# Mutating a minibinder against a Rhizobium DUF1488 protein

The target is a DUF1488 domain-containing protein from Rhizobium.

Target sequence: MEELHLTWREDIDALQFAAGNGGHCFVHRLALRTLLGFRPSPDECLAFARLNAAALLSAARQRIEAGEAPAKRNFHLDSRQIRRSLS

Starting minibinder: MYAATAQRIDRLYSRVNYSDDIEELERVIQELERIERETKYEDLREHAQEVRAIAEFPLRELEAAAQ

Every structure and binding outcome here is a computed prediction, with no measurement behind it.

## Y18R, D20Y and H47E

The binder is changed by Y18R, D20Y and H47E, and predicted binding suffers. In the starting design, our first template, binder Tyr18 rests against target Glu68, Asp20 pairs with target Arg73, and His47 hydrogen-bonds to target Asp78. The variant cannot be placed reliably, so its contacts are unknown. Removing a salt bridge and putting one acid beside another are both plausible costs.

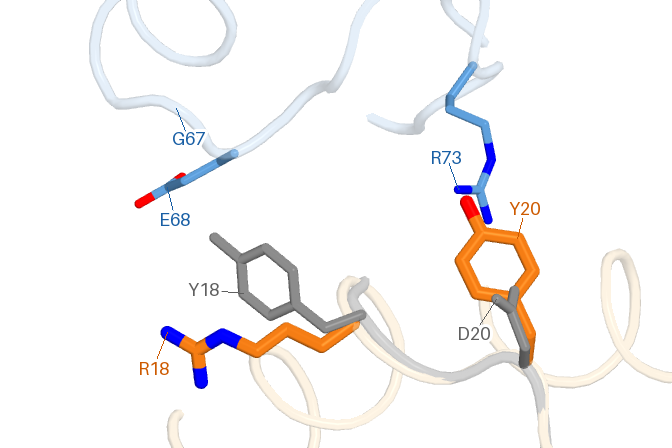
D20Y and Y18R overlaid on the template's pose near target Gly67, Glu68 and Arg73, with old side chains gray, new ones orange and target residues blue. Only one of the repeated predictions is pictured each time, with dashes for its possible hydrogen bonds; the text counts only contacts that most of the models share.

## E46W

Mutant E46W shows enhanced predicted binding and becomes the template. On binder helix 3, Glu46 touches only target Arg33, whereas Trp46 also reaches target Thr34 and Gly37. The broad indole probably buries more of this surface than glutamate can.

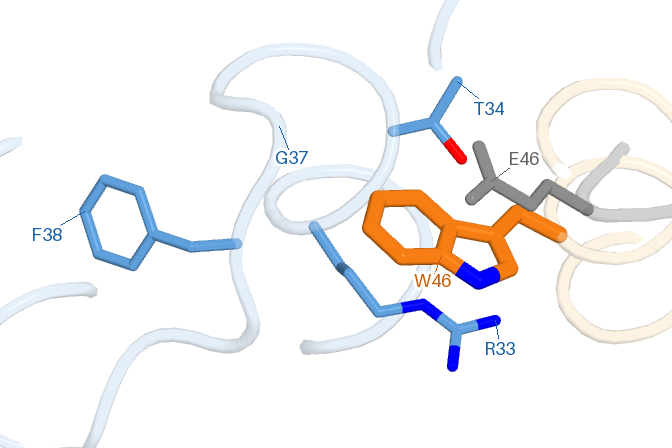
E46W beside target Arg33, Thr34, Gly37 and Phe38.

## A6E and F57Y

The A6E/F57Y variant should bind more tightly than the template, by prediction, and both mutations are kept. Binder position 6 has no stable contact before or after. Tyr57 retains phenylalanine's contact with target Ile12 but loses target His76. These contacts do not explain the gain.

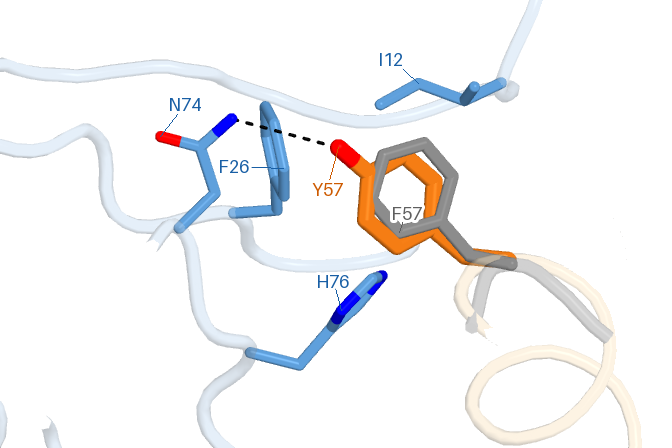
F57Y among target Ile12, Phe26, Asn74 and His76.

## N17E, A53L and I54Y

According to the structural model, N17E, A53L and I54Y together sharply decrease binding, leaving no trustworthy pose. In the template, Asn17 hydrogen-bonds to target Arg63, Ala53 meets target His28, and Ile54 lies against target His76 and Asp78. Two larger side chains may crowd this face of helix 3.

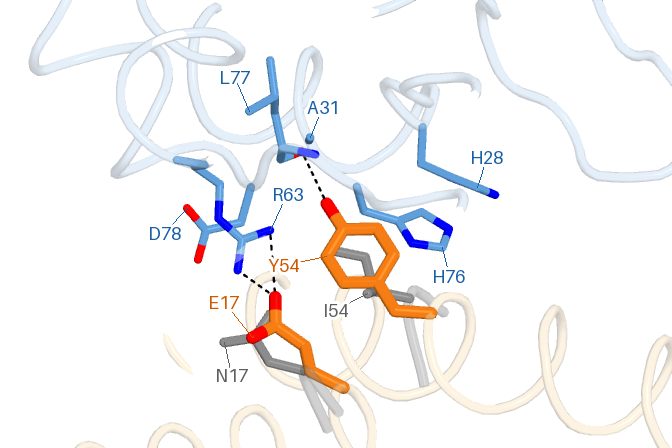
I54Y and N17E with target His28, Ala31, Arg63, His76, Leu77 and Asp78.

## D10W, N17T and R60W

After D10W, N17T and R60W, the tentative prediction is reduced binding. Binder Thr17 preserves the hydrogen bond to target Arg63, and Trp60 gives up only marginal contacts. Trp10 leans on target Arg80 where Asp10 formed a salt bridge, so lost charge pairing is a reasonable suspect.

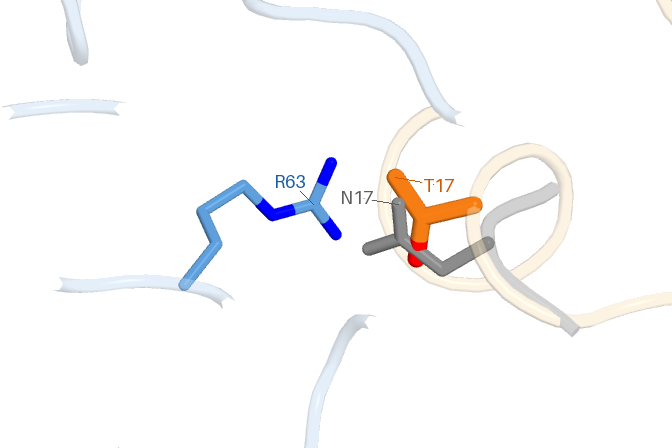
N17T beside target Arg63.

## I54F

With I54F, the predicted consequence is impaired binding. Binder Phe54 keeps isoleucine's contacts with target His76 and Asp78 and adds target His28 and Leu77, but binder Glu50 stops packing against target Ser79. Touching more residues need not mean fitting better: the ring may displace its neighbours.

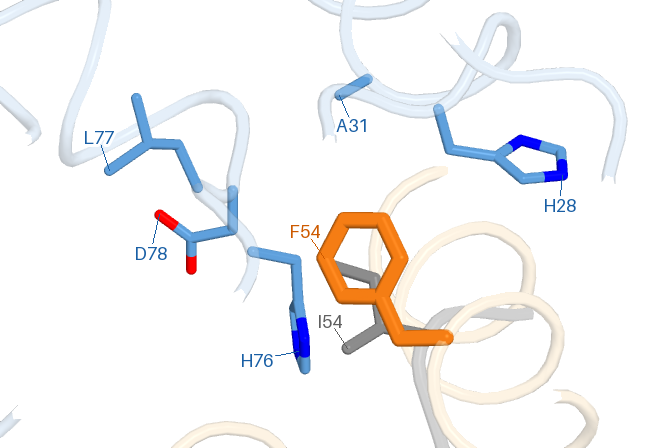
I54F among target His28, Ala31, His76, Leu77 and Asp78.

## N17D, D20K and E50D

Mutant N17D/D20K/E50D has greatly diminished predicted binding and no dependable pose. The template's Glu50 nestles against target Leu30 and Ala31 and hydrogen-bonds to target Thr34 and Ser79, including the serine's backbone. Aspartate keeps the charge but may be too short for this network. Binder Lys20 could also repel target Arg73.

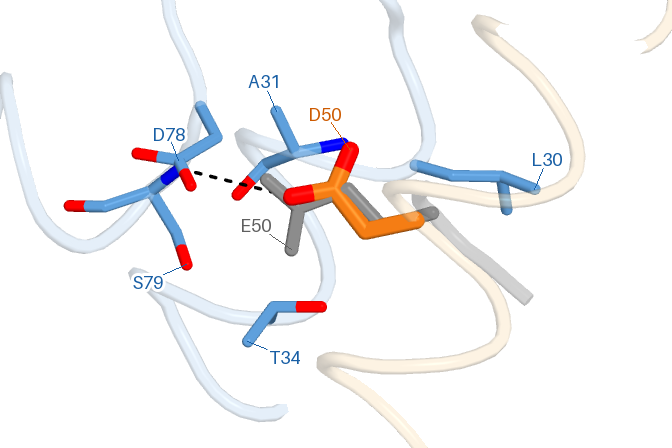
E50D with target Leu30, Ala31, Thr34, Asp78 and Ser79.

## R11E, W46E and Y57F

The R11E/W46E/Y57F variant is expected to bind much less tightly than the template. Binder position 11 has no lasting target contact either way, and Phe57 adds one with target Phe26. Restoring Glu46 loses target Gly37, consistent with tryptophan's earlier benefit, although the other mutations may share the blame.

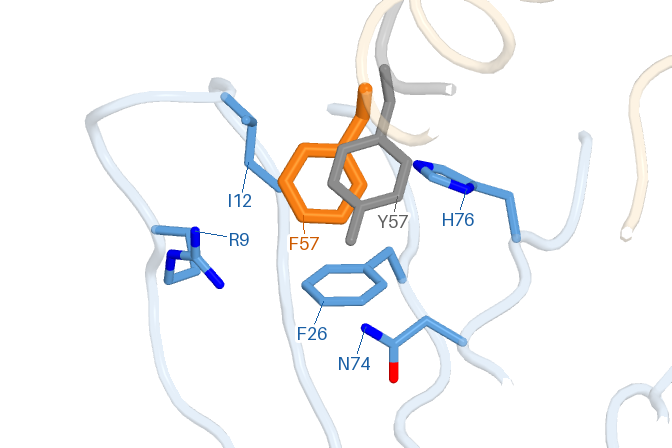
Y57F near target Arg9, Ile12, Phe26, Asn74 and His76.

## R60V

In the model, R60V decreases binding. Binder Arg60 only grazes target Asp11 and Ile12, while valine settles against that isoleucine. Binder Glu61 gains a salt bridge to target Arg9 but approaches target Asp11, and Glu50 loses its packing against target Ser79. These knock-on costs may outweigh the new contacts.

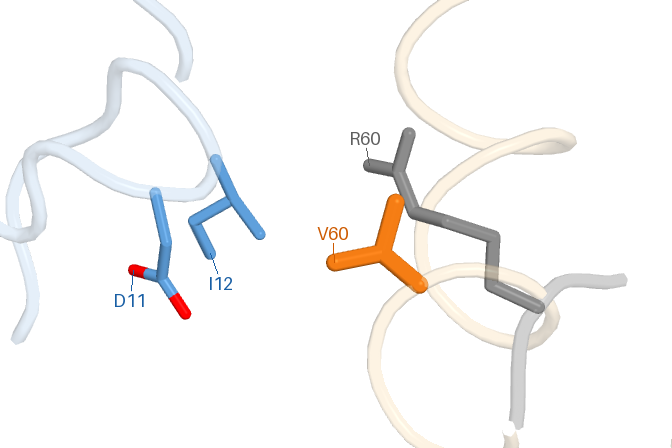
R60V beside target Asp11 and Ile12.

## Y13L and E50P

Binding after Y13L and E50P is provisionally predicted to be far weaker, with no credible placement. Leucine cannot reproduce binder Tyr13's hydrogen bonds to target Arg63, Gln81 and the Asp78 backbone. Proline removes the binder's Glu50 network and probably distorts helix 3 as well.

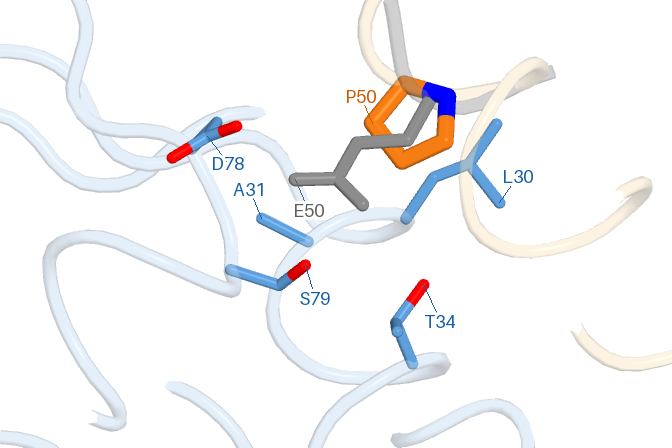
E50P overlaid on the template's pose near target Leu30, Ala31, Thr34, Asp78 and Ser79.

## Y18Q, H47Y and Q49E

The binder receives Y18Q, H47Y and Q49E, and predicted binding improves, making this the template. Binder Glu49 turns a hydrogen bond with target Arg33 into a salt bridge. Tyr47 stays against target Arg80 without histidine's hydrogen bonds, and Gln18 lets go of target Glu68. The new charge pair is an appealing explanation, but contacts also shift at binder Tyr13, Tyr57 and Arg60.

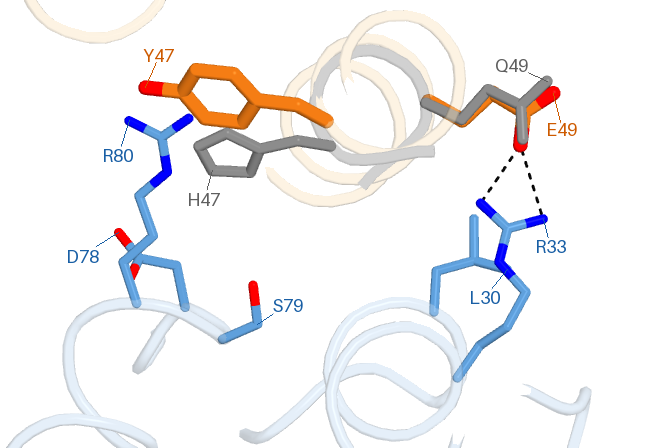
H47Y and Q49E with target Leu30, Arg33, Asp78, Ser79 and Arg80.

## W46Y, E50K and R60K

For mutant W46Y/E50K/R60K, computed binding falls steeply and the pose is uncertain. Tyrosine offers less surface than binder Trp46, and lysine may not match Arg60's bonds to target Asp11. The harshest change is probably at binder position 50, where a cation replaces a hydrogen-bond acceptor facing target Ser79.

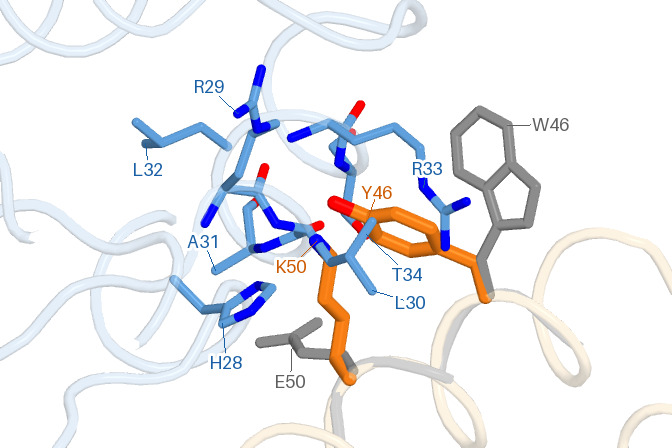
E50K and W46Y overlaid on the template's pose along target His28 to Thr34.

## I54Q

The I54Q variant is predicted to bind far less tightly than the template. Both side chains touch target His76, while binder Glu50 trades packing against target Asp78 for a hydrogen bond to target Thr34. Burying a polar amide may be costly. Together with I54F, this suggests that position 54 needs a modestly sized hydrophobic residue.

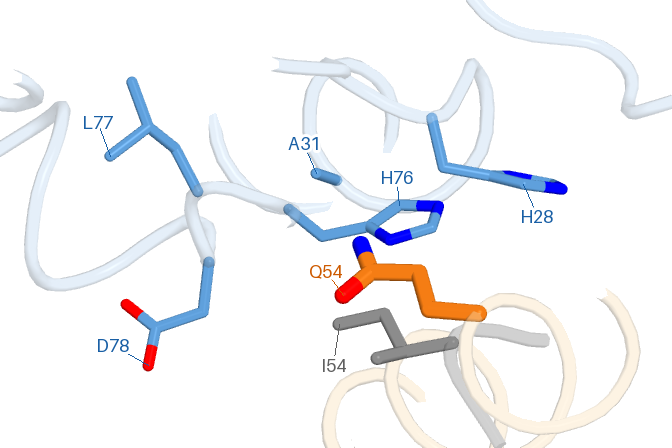
I54Q among target His28, Ala31, His76, Leu77 and Asp78.

## S14P

The structural model has S14P strongly decreasing binding. Neither residue at binder position 14 holds a target contact, and the contacts gained elsewhere do not explain the drop. Proline lacks a backbone amide hydrogen and may disrupt helix 1, next to the binder's interface residue Tyr13.

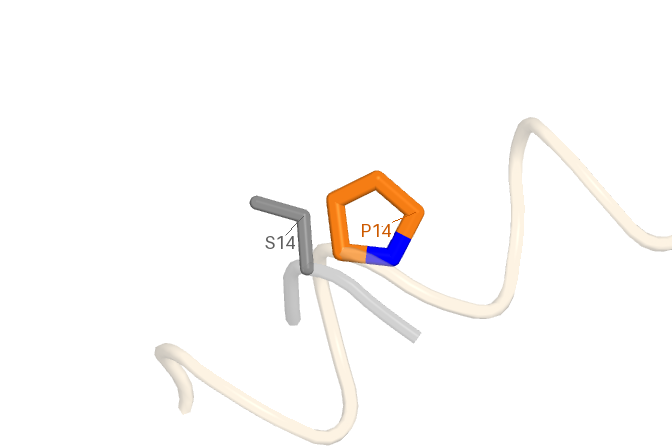
S14P, with no target residue close enough to draw.

## Y13F, Q30E and D43E

Following Y13F, Q30E and D43E, binding is tentatively predicted to improve, and all three carry forward. Binder Glu43 forms salt bridges with target Arg80 and Arg83, which the shorter aspartate did not reach. Phe13 stays against target Asp78 without tyrosine's hydrogen bond, and position 30 remains unengaged. Target Arg80 also gains packing from binder Glu6 and loses its bridge to binder Asp10. Glu43 may drive the gain, but is not tested alone.

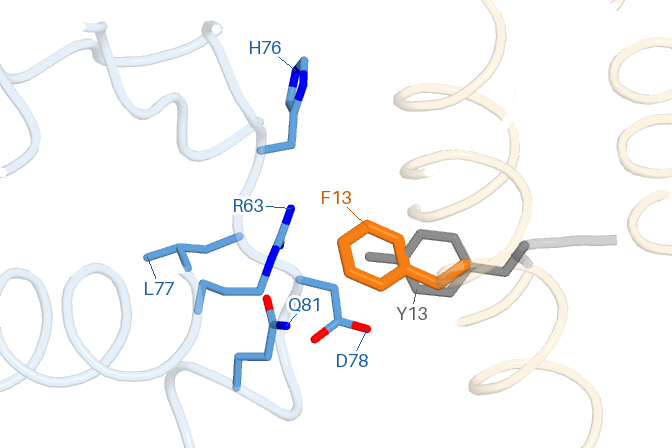
Y13F near target Arg63, His76, Leu77, Asp78 and Gln81.

## F13R, E49A and E50R

Introducing F13R, E49A and E50R brings severe predicted impairment and no reliable pose. Binder Ala49 cannot pair with target Arg33, Arg13 replaces the ring lying on target Asp78, and Arg50 seems poorly suited to a site that accommodates a carboxylate.

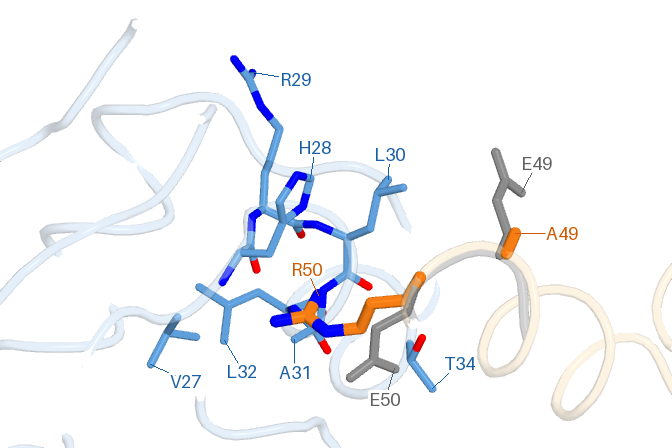
E50R and E49A overlaid on the template's pose near target Val27 to Leu32 and Thr34.

## E6Q, F13Y and E50A

Mutant E6Q/F13Y/E50A shows much weaker modelled binding, and its placement is unresolved. Binder Gln6 lacks the charge that pairs Glu6 with target Arg80, while Tyr13 restores a previously tolerated residue. Ala50 has no side-chain acceptor for target Thr34 and Ser79, probably the larger loss.

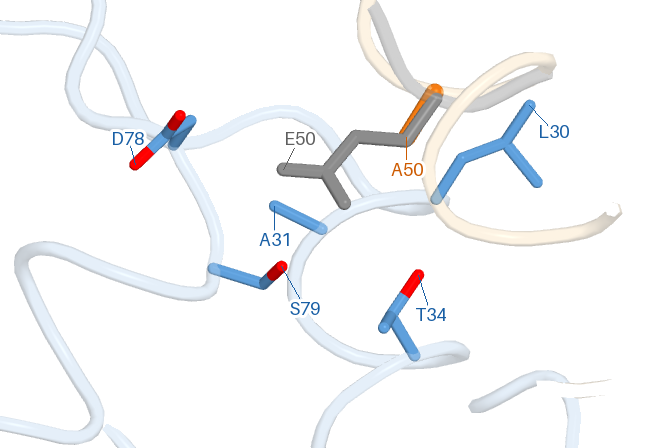
E50A overlaid on the template's pose near target Leu30, Ala31, Thr34, Asp78 and Ser79.

## E6A, R27P and E49R

The E6A/R27P/E49R variant is expected to bind far more weakly than the template, and no convincing complex emerges. It removes the acids paired with target Arg80 and Arg33, sets a positive charge opposite the latter, and puts proline in binder helix 2. Any of these could contribute.

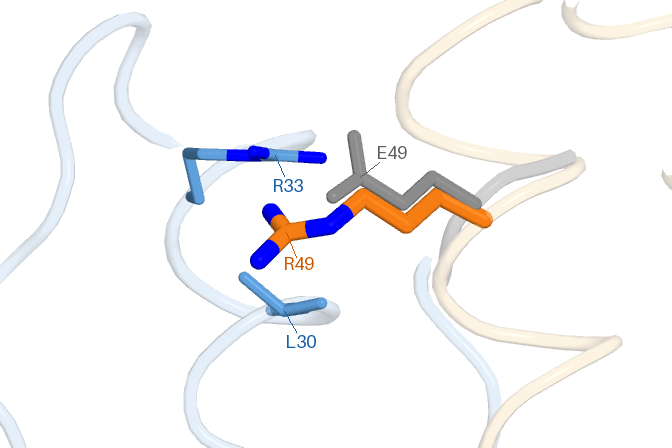
E49R overlaid on the template's pose beside target Leu30 and Arg33.

## L62A

According to the model, L62A increases binding, and it is kept. Neither residue at binder position 62 steadily touches the target. Elsewhere, binder Trp46 gains contact with target Phe38 and Tyr57 hydrogen-bonds to target Asn74, suggesting an indirect adjustment of helix 3.

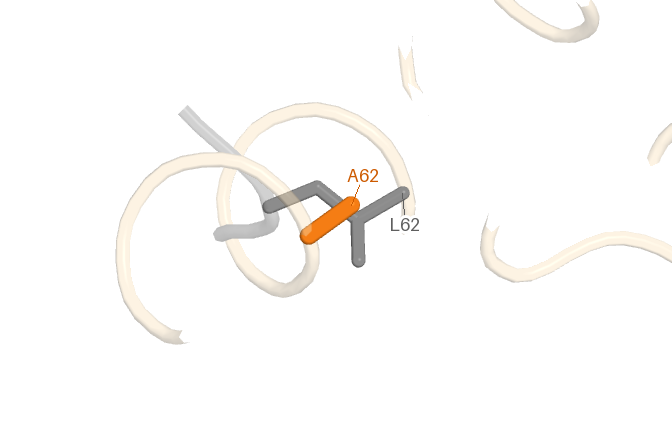
L62A, with no target residue near enough to show.

## What this target wants from a binder

The best design carries A6E, Y13F, Y18Q, Q30E, D43E, E46W, H47Y, Q49E, F57Y and L62A, and is predicted to bind far better than the start, with a confidently modelled interface.

Final sequence: MYAATEQRIDRLFSRVNQSDDIEELERVIEELERIERETKYEELRWYAEEVRAIAEYPLREAEAAAQ

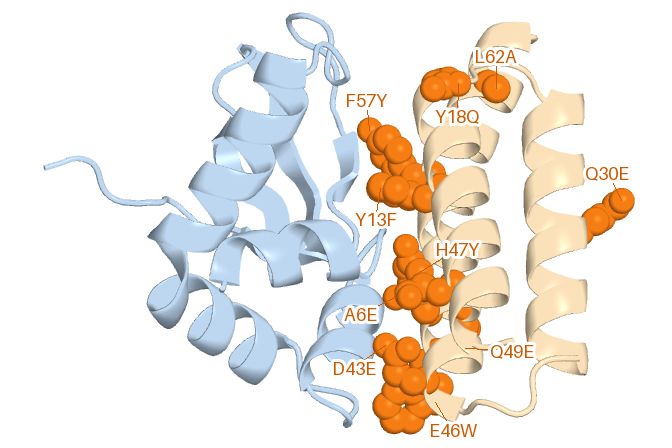
The final complex, with the target pale blue, the binder pale orange and side chains that differ from the start as orange spheres.

The predictions favor an interface built on binder helix 3, with Glu50 hydrogen-bonded to target Thr34 and Ser79. Every variant replacing it fares far worse, though each also carries other mutations. They favor acids opposite the target's arginines: binder Glu49 at target Arg33, Glu43 at target Arg80 and Arg83, Glu6 at target Arg80, and Asp20 at target Arg73.

For packing, they favor a large aromatic at binder position 46, across target Arg33, Gly37 and Phe38, but a compact isoleucine at position 54, against target His76. The binder's Phe13, Tyr47 and Tyr57 rings, small Ala53 and polar Asn17 complete the surface, though none is tested alone. The predictions argue against aromatic or polar residues at 54, valine at 60, positive charges at 49 or 50, and proline within the helices, even at positions that do not touch the target.